# Building a nanobody interface on fluorescence recovery protein

The target is fluorescence recovery protein, here a sequence from Pseudomonadota that may be one domain of the full protein. The family is best known from cyanobacteria, where it helps switch off a light-protection response.

Target sequence: MHDLKWSAAEKKLAHHVFEAALTTELAEIMADFKARAAAITQPQEIWPLQEYLARKQREIDRKYDYRYSQLLFVFGQLIREERVQEAQLAGLSEEKLGYIRRSASL

The binder is a nanobody, which meets its target through three loops, CDR1, CDR2 and CDR3.

Starting binder sequence: EVQLVESGGGLVQPGGSLRLSCAASGFTSDYYAMAWFRQAPGKEREGVSGINAAYGKTYYADSVKGRFTISSDNAKNTVYLQMNSLRPEDTAVYYCARGLLSGKYVLDEESYDYWGKGTLVTVSS

Here is the predicted structure of the unmutated complex.
Amino acid sequence: MHDLKWSAAEKKLAHHVFEAALTTELAEIMADFKARAAAITQPQEIWPLQEYLARKQREIDRKYDYRYSQLLFVFGQLIREERVQEAQLAGLSEEKLGYIRRSASL
Amino acid sequence: EVQLVESGGGLVQPGGSLRLSCAASGFTSDYYAMAWFRQAPGKEREGVSGINAAYGKTYYADSVKGRFTISSDNAKNTVYLQMNSLRPEDTAVYYCARGLLSGKYVLDEESYDYWGKGTLVTVSS
Repeated sequence: MHDLKWSAAEKKLAHHVFEAALTTELAEIMADFKARAAAITQPQEIWPLQEYLARKQREIDRKYDYRYSQLLFVFGQLIREERVQEAQLAGLSEEKLGYIRRSASL
Repeated sequence: EVQLVESGGGLVQPGGSLRLSCAASGFTSDYYAMAWFRQAPGKEREGVSGINAAYGKTYYADSVKGRFTISSDNAKNTVYLQMNSLRPEDTAVYYCARGLLSGKYVLDEESYDYWGKGTLVTVSS
């Protein structure tokens, strides 16, 4: 379906926006983990925290998919989650931005 | 100029071990995936093992779990594949590949922009 061509400039922009979003989300997970770990007072509270981290890792693995055929859907999801603003992707073609907008409205 | 150079292939008897190396140069991203693929004669190229550099998660094809170990040395921009308990069916040309992060799709050939030329591994009695 999405056999769109990606110029070198578009690849560089996509790479940058994707890496920035991933970096921020990993930092948020780390900060939340630290807060949760500091709040533990009983040994049995460790296991729910372990499950929290496992769930976050699965979410990251599923969401951050840098295959060009999937990237428009990835950016759509990141916009829905307010991790990326459409303005950050302004260097992409209007055709690509159209697909991203449709994906973001789902 | 970006390059991936594999080394460490060779002839080994069943049950033996080999260690493959893939040296990467010319890349500037801190967030990448690297993987080993293999292609036996007459077969499709398949993913063997990969590593996500963002948080060090490793991935293995079911056929090699417990026998192969992927690791990285970021100071040397090199990824290794330690292959133990080798079997005749492991005979193939092994390719190193590198791309941006692809999460659980690290063993999918479509995740990779850059490929090495391959190194031959022959497991034969």

Numbering runs sequentially along each chain as shown. Every structure and every outcome below is computed by a model; nothing has been measured in a lab.

The site combines helices with a loop. In the starting model, binder CDR1 reaches target Glu19 and Thr23, while CDR2 meets Gln57, Ile60 and Asp61. CDR3 covers His15 and Leu22 on the helices, then Asp65, Tyr66 and Arg67 in the loop. The surface therefore offers greasy patches, aromatic rings and charges of both signs.

Each candidate carries its mutations on the running best, which is replaced only when a candidate is predicted to be better.

## Leu101Phe, Ser102Thr and Gly103Ser

Q: In binder CDR3, Leu101 packs on target Leu22 and pairs backbone to backbone with Tyr66. Ser102 and Gly103 only graze the target. What do Phe, Thr and Ser do here?

A: The calculation rates this candidate about level with the start, which stays the running best. Phe101 packs on Leu22, Ile60 and Tyr64, but its backbone pairing is no longer seen. Ser103 hydrogen-bonds to Asp61, and Thr102 holds nothing steadily. The contacts don't show why the additions bring no gain.

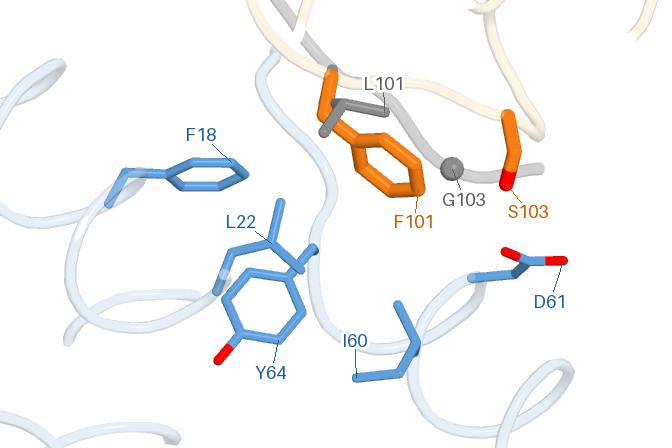
Leu101Phe and Gly103Ser, with the old side chains gray, the new ones orange and target residues Phe18, Leu22, Ile60, Asp61 and Tyr64 blue. The close-ups each come from a single predicted structure, whose polar contacts are dashed; some don't hold up in repeat predictions, and the text doesn't count them.

## Tyr55His and Gly103Arg

Q: Tyr55 in CDR2 packs on target Gln57 and Ile60 and hydrogen-bonds to Asp61. Gly103 sits lightly beside Asp61 and Tyr64. How do His55 and Arg103 compare?

A: This pair is strongly disfavored by the calculation, and the start remains the running best. Neither new residue is placed reliably, so there are no contacts to read. His offers less surface than Tyr, which may cost packing, but Gly103Arg could equally be responsible.

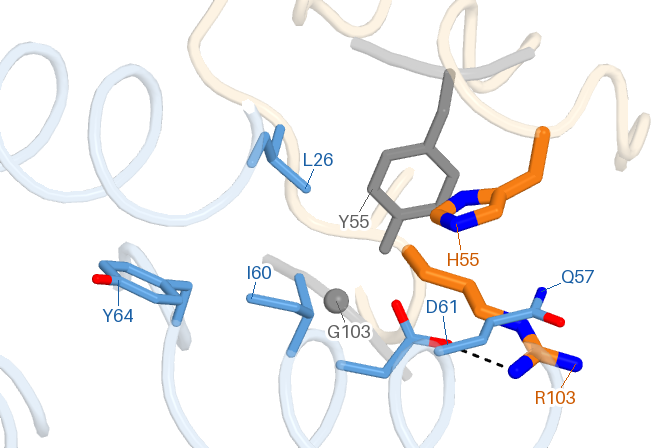
Tyr55His and Gly103Arg near target residues Leu26, Gln57, Ile60, Asp61 and Tyr64.

## Gly103Met and Ser111Glu

Q: Gly103 has its light touch on Asp61 and Tyr64, and Ser111, also in CDR3, just reaches target Arg67. What if they become Met and Glu?

A: The candidate is inferior by the score and is set aside. Again the model gives no trustworthy position for either side chain, so the contacts leave the result unexplained.

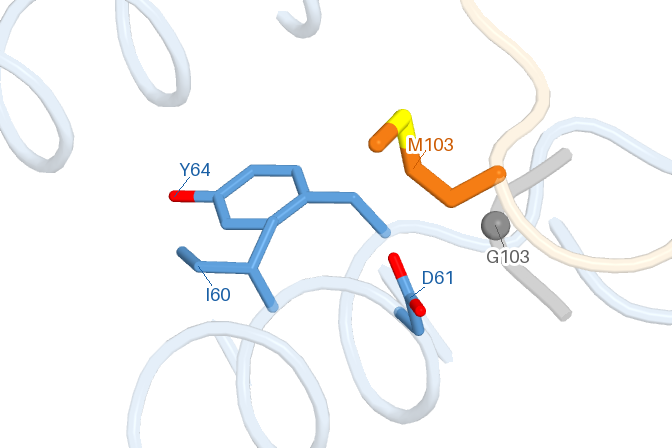
Gly103Met near target residues Ile60, Asp61 and Tyr64.

## Ala54Leu and Tyr55Trp

Q: Ala54 in CDR2 has no steady contact, while its neighbor Tyr55 packs on Gln57 and Ile60 and hydrogen-bonds to Asp61. What happens with Leu and Trp?

A: This candidate is predicted to strengthen binding by a large margin and becomes the running best. Leu54 now packs on target Leu26. Trp55 packs on Gln57, Ile60 and Asp61 and keeps a hydrogen bond to Asp61, though binder Tyr105 loses its packing on Asp65. The likely reason is the larger nonpolar surface the two residues offer together; their shares can't be separated.

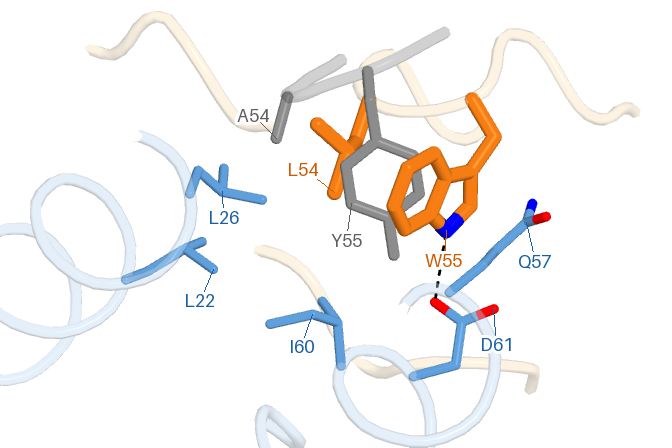
Ala54Leu and Tyr55Trp near target residues Leu22, Leu26, Gln57, Ile60 and Asp61.

## Ser29Gly and Asp113Ile

Q: Ser29 in CDR1 hydrogen-bonds to target Glu19. Asp113 in CDR3 hydrogen-bonds to His15 and Tyr68 and packs on Tyr68. Can Gly and Ile stand in?

A: They are expected to hurt, and the running best is unchanged. Gly29 is left with only a faint approach to Glu19, and Ile113 packs on Tyr66 instead. A probable factor is polarity: neither new side chain can form the hydrogen bonds of the old one.

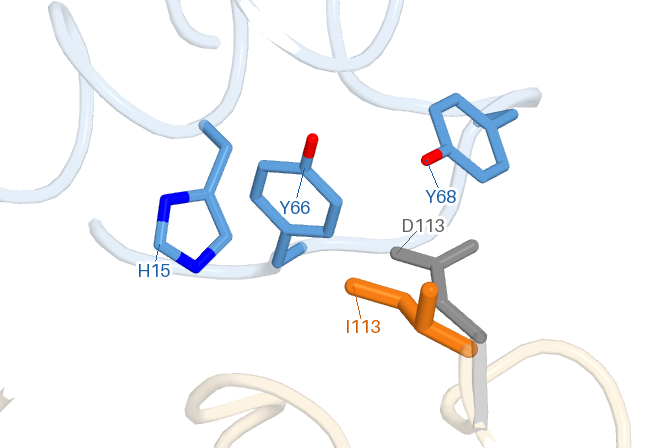
Asp113Ile near target residues His15, Tyr66 and Tyr68.

## Ser29Ala and Leu100Val

Q: Ser29 again holds Glu19, and Leu100 in CDR3 packs on target His15, Phe18 and Tyr66. What follows from Ala and Val?

A: Binding is predicted to weaken greatly, so the running best stands. The whole pose shifts. Ala29 has no steady contact, while Val100 packs on Asp65, Tyr66 and Arg67. Binder Thr28 gains hydrogen bonds to Glu19, one of them through its backbone. Tyr31 moves from Thr23 and Leu26 to Glu19, and Leu101 loses its backbone pairing with Tyr66. The contacts don't reveal which mutation drives the shift.

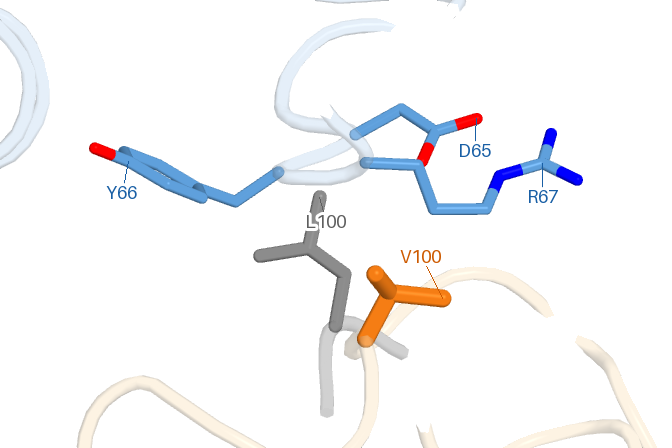
Leu100Val, with the old binder laid onto the new pose, near target residues Asp65, Tyr66 and Arg67.

## Tyr31Phe and Trp55Tyr

Q: Tyr31 in CDR1 packs on target Leu22, Thr23 and Leu26. Trp55 packs on Gln57, Ile60 and Asp61 and hydrogen-bonds to Asp61. How do Phe31 and Tyr55 fare?

A: By the score the candidate is inferior, and it is not carried forward. Phe31 keeps all of Tyr31's packing. Tyr55 keeps its bond to Asp61 and adds one to the backbone of Gln57, yet no longer packs on Ile60. Tyr's smaller aromatic surface plausibly explains that loss.

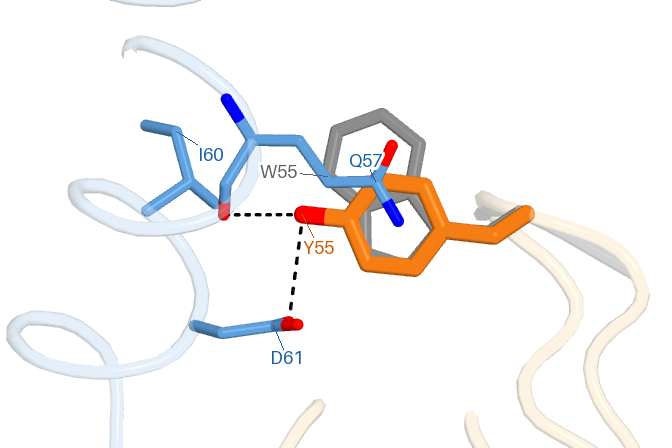
Trp55Tyr near target residues Gln57, Ile60 and Asp61.

## Asp30Lys and Lys57Ser

Q: In the running best, neither Asp30 in CDR1 nor Lys57 in CDR2 holds the target steadily; the salt bridge Lys57 makes with Asp61 at the start is gone. What do Lys30 and Ser57 bring?

A: The calculation favors this candidate, which becomes the running best. The visible changes are small: Lys30 comes near target Glu19, Ser57 comes near Gln57, and Ser29 loses its hydrogen bond to Glu19. These contacts don't account for the gain.

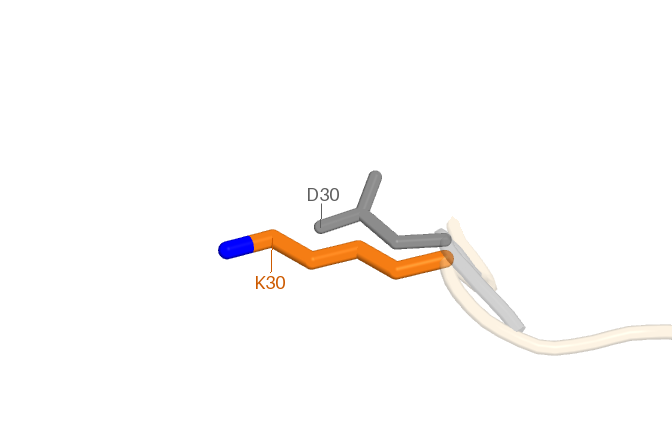
Asp30Lys, with no target residue close enough to be drawn.

## Ala33Ser and Leu101Phe

Q: Ala33 in CDR1 has no steady target contact, and Leu101 pairs backbone to backbone with target Tyr66. Does this setting suit Ser33 and Phe101?

A: The pair is disfavored by the calculation, leaving the running best in place. Phe101 keeps the backbone pairing and packs on Leu22, Ile60, Asp61 and Tyr64. Binder Tyr105 regains Asp65, Leu100 loses Phe18, and Ser33 stays out of contact. More contacts coincide with a poorer prediction, and the model doesn't show why.

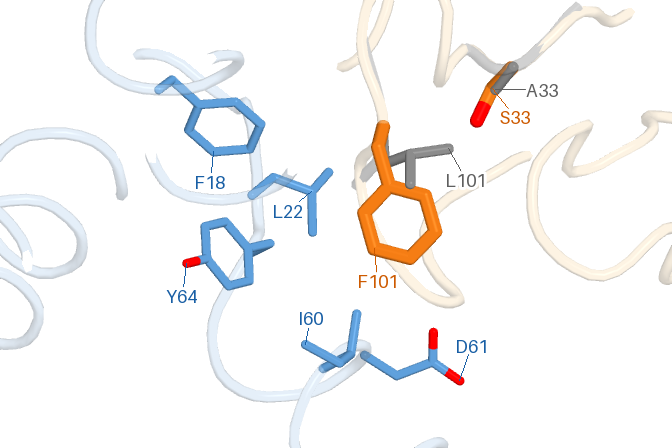
Leu101Phe and Ala33Ser near target residues Phe18, Leu22, Ile60, Asp61 and Tyr64.

## Ala53Ser, Ser102Arg and Ser111Gly

Q: Ala53 in CDR2 touches nothing steadily. In CDR3, Ser102 skims Tyr64 through Arg67, and Ser111 skims Tyr66 and Arg67. What do Ser, Arg and Gly change?

A: Together they are expected to help, and this candidate is the new running best. Arg102 hydrogen-bonds to the backbone of target Tyr66, a contact that Arg's long polar side chain may make possible. Ser53 and Gly111 gain no firm hold. Elsewhere, Leu101 packs on Leu22 and Asp113 forms a salt bridge with Lys11, while Tyr31 loses Thr23. No single mutation can claim the gain.

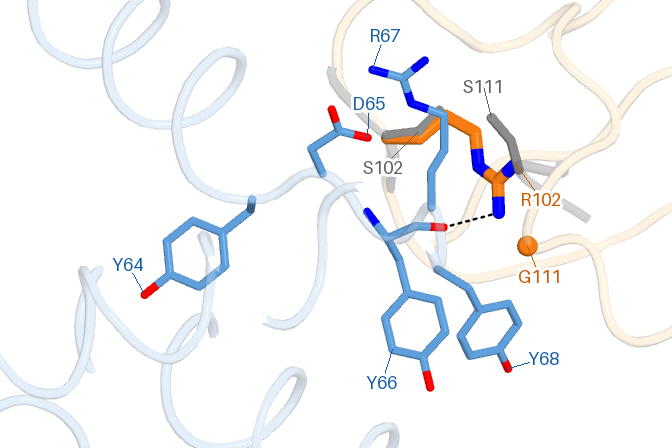
Ser102Arg and Ser111Gly near target residues Tyr64, Asp65, Tyr66, Arg67 and Tyr68.

## Leu101Phe and Arg102Thr

Q: Leu101 packs on Leu22 and pairs with the backbone of Tyr66, and Arg102 hydrogen-bonds to that same target residue's backbone. What if they become Phe and Thr?

A: Weaker binding is predicted, and the running best holds. Phe101 keeps both contacts and also packs on Ile60, Asp61 and Tyr64. Thr102 packs on Tyr66 without the hydrogen bond. Tyr31 regains Thr23 and Tyr105 regains Asp65, but Trp55 loses its packing on Asp61. The contacts don't tell the two mutations' effects apart.

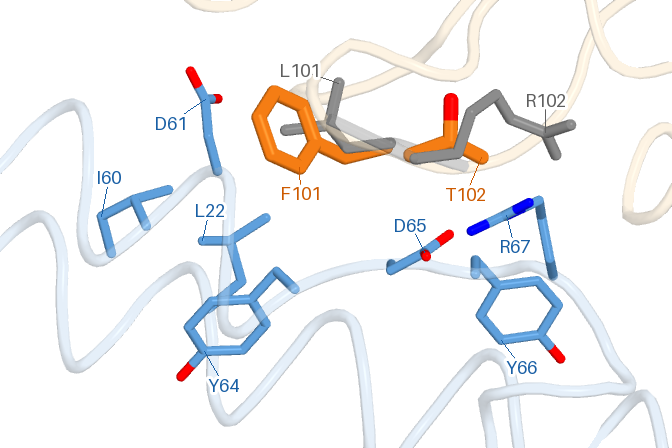
Leu101Phe and Arg102Thr near target residues Leu22, Ile60, Asp61, Tyr64, Asp65, Tyr66 and Arg67.

## Leu100Ser, Gly103Arg and Tyr105Asn

Q: Leu100 packs on His15, Phe18, Glu19 and Tyr66; Gly103 lies close to Asp61 and Tyr64; Tyr105 packs on Arg67. How do Ser, Arg and Asn do?

A: The candidate is inferior by the score and goes no further. Ser100 hydrogen-bonds to His15 and Glu19, and Arg103 packs on Asp61, Arg62 and Asp65, with a backbone hydrogen bond to Asp65. Asn105, however, hardly meets Arg67. Binder Arg102 swaps its hydrogen bond for packing on Tyr66 and Arg67, and Asp108 loses its salt bridge with Arg67. Losing that pairing of opposite charges may be part of the cost.

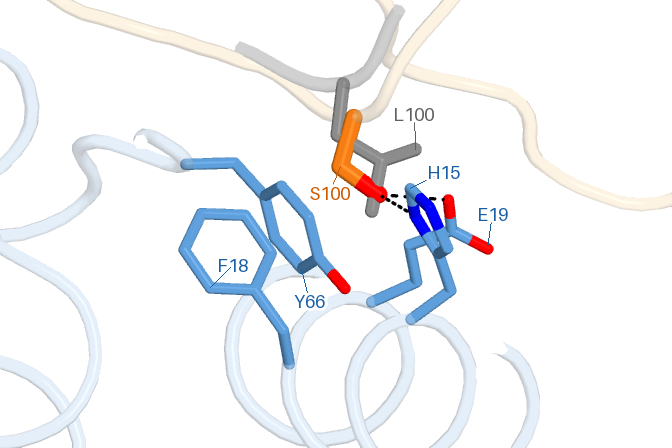
Leu100Ser near target residues His15, Phe18, Glu19 and Tyr66.

## Lys30Leu, Leu100Pro and Arg102Thr

Q: Lys30 hovers near Glu19, Leu100 packs on His15, Phe18, Glu19 and Tyr66, and Arg102 bonds to the backbone of Tyr66. What do Leu, Pro and Thr make of these places?

A: No real change is predicted, so the running best stays. Leu30 drifts toward Thr23, Pro100 keeps all its predecessor's packing except Glu19, and Thr102 packs on Tyr66 and Arg67 without the hydrogen bond. Binder Tyr114 gains His15. Pro is nonpolar like Leu, which may be why most of the packing at 100 survives.

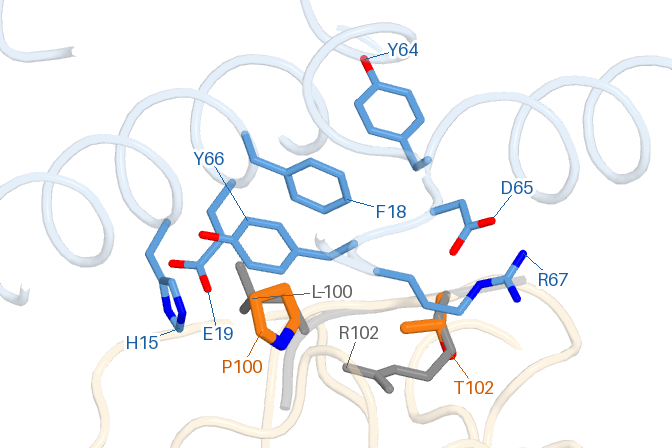
Leu100Pro and Arg102Thr near target residues His15, Phe18, Glu19, Tyr64, Asp65, Tyr66 and Arg67.

## Leu54Ile and Tyr105Pro

Q: Leu54 packs on target Leu26, and Tyr105 packs on Arg67. Are Ile and Pro workable substitutes?

A: They are expected to hurt badly, and the running best is kept. The pose shifts. Ile54 packs on both Leu22 and Leu26, but Pro105 has no steady contact. Trp55 loses Asp61, Leu100 loses Phe18 and Leu101 loses Leu22. Pro lacks Tyr's aromatic ring, which may explain the lost hold on Arg67, though not necessarily the whole shift.

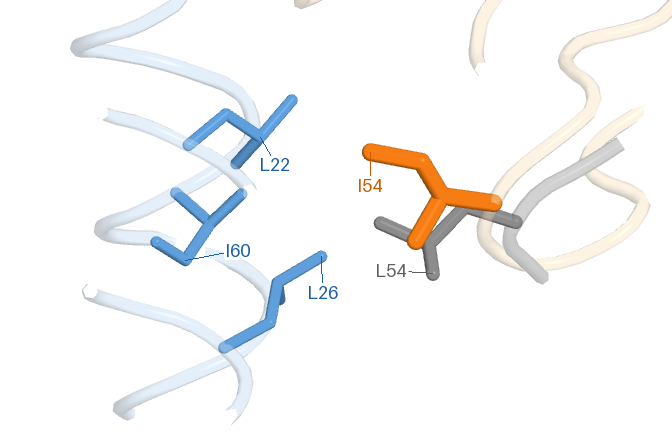
Leu54Ile near target residues Leu22, Leu26 and Ile60.

## Gly103Asn and Asp113Thr

Q: Gly103 brushes Asp61 and Tyr64. Asp113 forms a salt bridge with target Lys11, hydrogen-bonds to His15 and Tyr68, and packs on Tyr68. What do Asn and Thr offer?

A: The calculation disfavors them, and the running best remains. Asn103 hydrogen-bonds to the backbone of Asp61 and packs on Asp61 and Asp65, while Thr113 only packs on His15. Trp55 also loses its packing on Asp61. Thr carries no charge, so it cannot replace the salt bridge, a likely contributor.

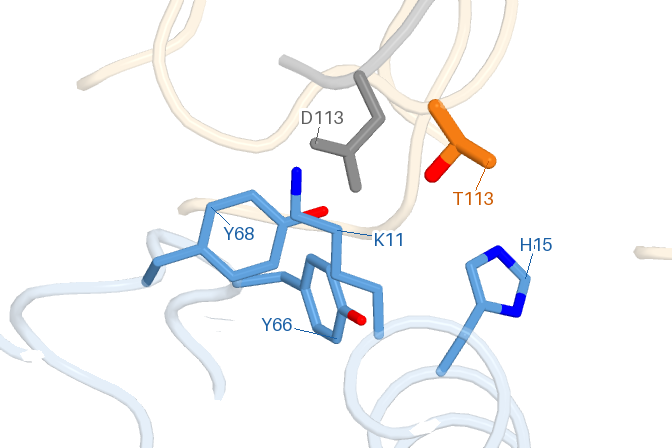
Asp113Thr near target residues Lys11, His15, Tyr66 and Tyr68.

## Trp55Arg and Arg102Leu

Q: Trp55 packs on Gln57, Ile60 and Asp61 and hydrogen-bonds to Asp61; Arg102 bonds to the backbone of Tyr66. Could Arg55 and Leu102 serve?

A: Binding is predicted to weaken, and the candidate is dropped. Arg55 forms a salt bridge with Asp61 and packs on Gln57 and Asp61, but not on Ile60. Leu102 packs on Tyr66 without a hydrogen bond. Arg lacks Trp's broad aromatic surface, which may matter more here than the added charge.

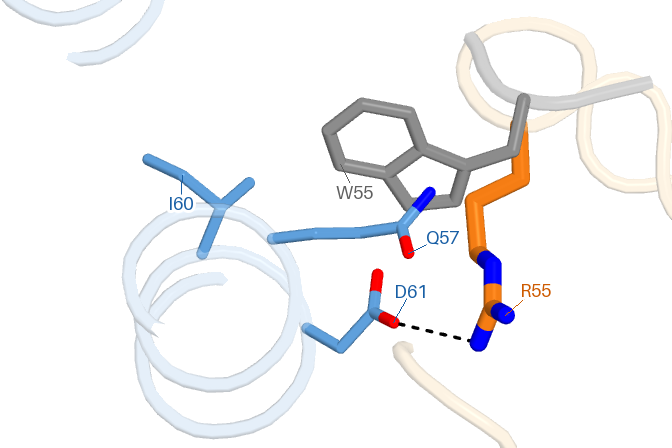
Trp55Arg near target residues Gln57, Ile60 and Asp61.

## Leu100Val, Tyr105Leu and Glu110Asp

Q: Leu100 packs on His15, Phe18, Glu19 and Tyr66, and Tyr105 on Arg67. Glu110 packs on Arg67 and Ser69 and hydrogen-bonds to Ser69 and to the backbone of Tyr68 and Ser69. Do Val, Leu and Asp preserve this?

A: The candidate is inferior by the score, so the running best is unchanged. Val100 and Leu105 keep the old packing, and Asp110 keeps the hydrogen bonds while packing on Arg67 and Tyr68. Nearby, Leu101 and Arg102 lose their hydrogen bonds with Tyr66. Lys104 packs on Arg62, and Arg102 packs on Arg67. Those two like charges lie close together, which may count against the candidate.

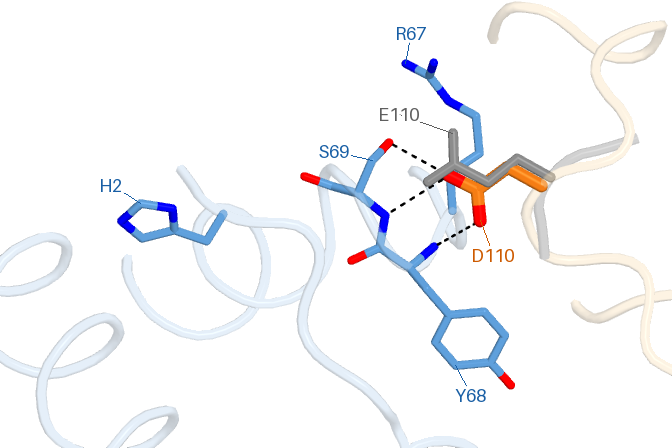
Glu110Asp near target residues His2, Arg67, Tyr68 and Ser69.

## The overall best

The best design is the candidate that introduced Ser53, Arg102 and Gly111, on top of Leu54, Trp55, Lys30 and Ser57. It is predicted to be far better than the start.

Final binder sequence: EVQLVESGGGLVQPGGSLRLSCAASGFTSKYYAMAWFRQAPGKEREGVSGINSLWGSTYYADSVKGRFTISSDNAKNTVYLQMNSLRPEDTAVYYCARGLLRGKYVLDEEGYDYWGKGTLVTVSS

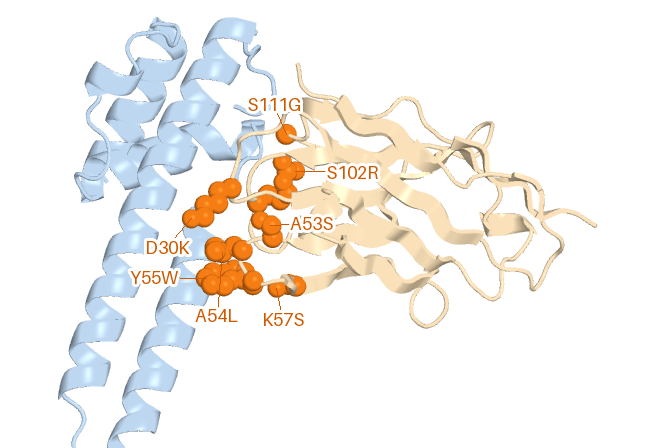
The whole final complex, with the target pale blue, the binder pale orange and the side chains that differ from the start shown as orange spheres.

## What this target wants from a binder

The predictions favor a broad aromatic residue at binder position 55, over target Gln57, Ile60 and Asp61. Trp arrives with the largest gain, and candidates with His, Tyr or Arg there all do worse than the running best of their time. Beside it, Leu54 reaches Leu26; Ile makes similar contacts but appears only in a failing pair, so its own effect is open.

CDR3 appears to need a nonpolar residue at 100, against His15, Phe18 and Tyr66. Leu is the safest choice, and Pro is tolerated in one combination. Leu also looks preferable to Phe at 101, where extra packing never brings a predicted gain. Arg102 belongs to the best design, but Thr in its place once comes out level, so its hydrogen bond is not clearly essential.

Acidic residues suit the charged edge: Asp108 meets Arg67, Glu110 meets Arg67 and Ser69, and Asp113 meets Lys11, His15 and Tyr68. Both candidates that replace Asp113 are predicted to be worse. Tyr105 is best left to pack on Arg67, since Asn, Pro and Leu all appear in weaker candidates.

Avoid filling position 103: Ser, Arg, Met and Asn never improve the prediction, even when they add contacts. Most mutations here were tested in company, so these are leanings, not proofs. Contact count alone is a poor guide; the predictions reward a good match of shape and charge that leaves neighboring contacts intact.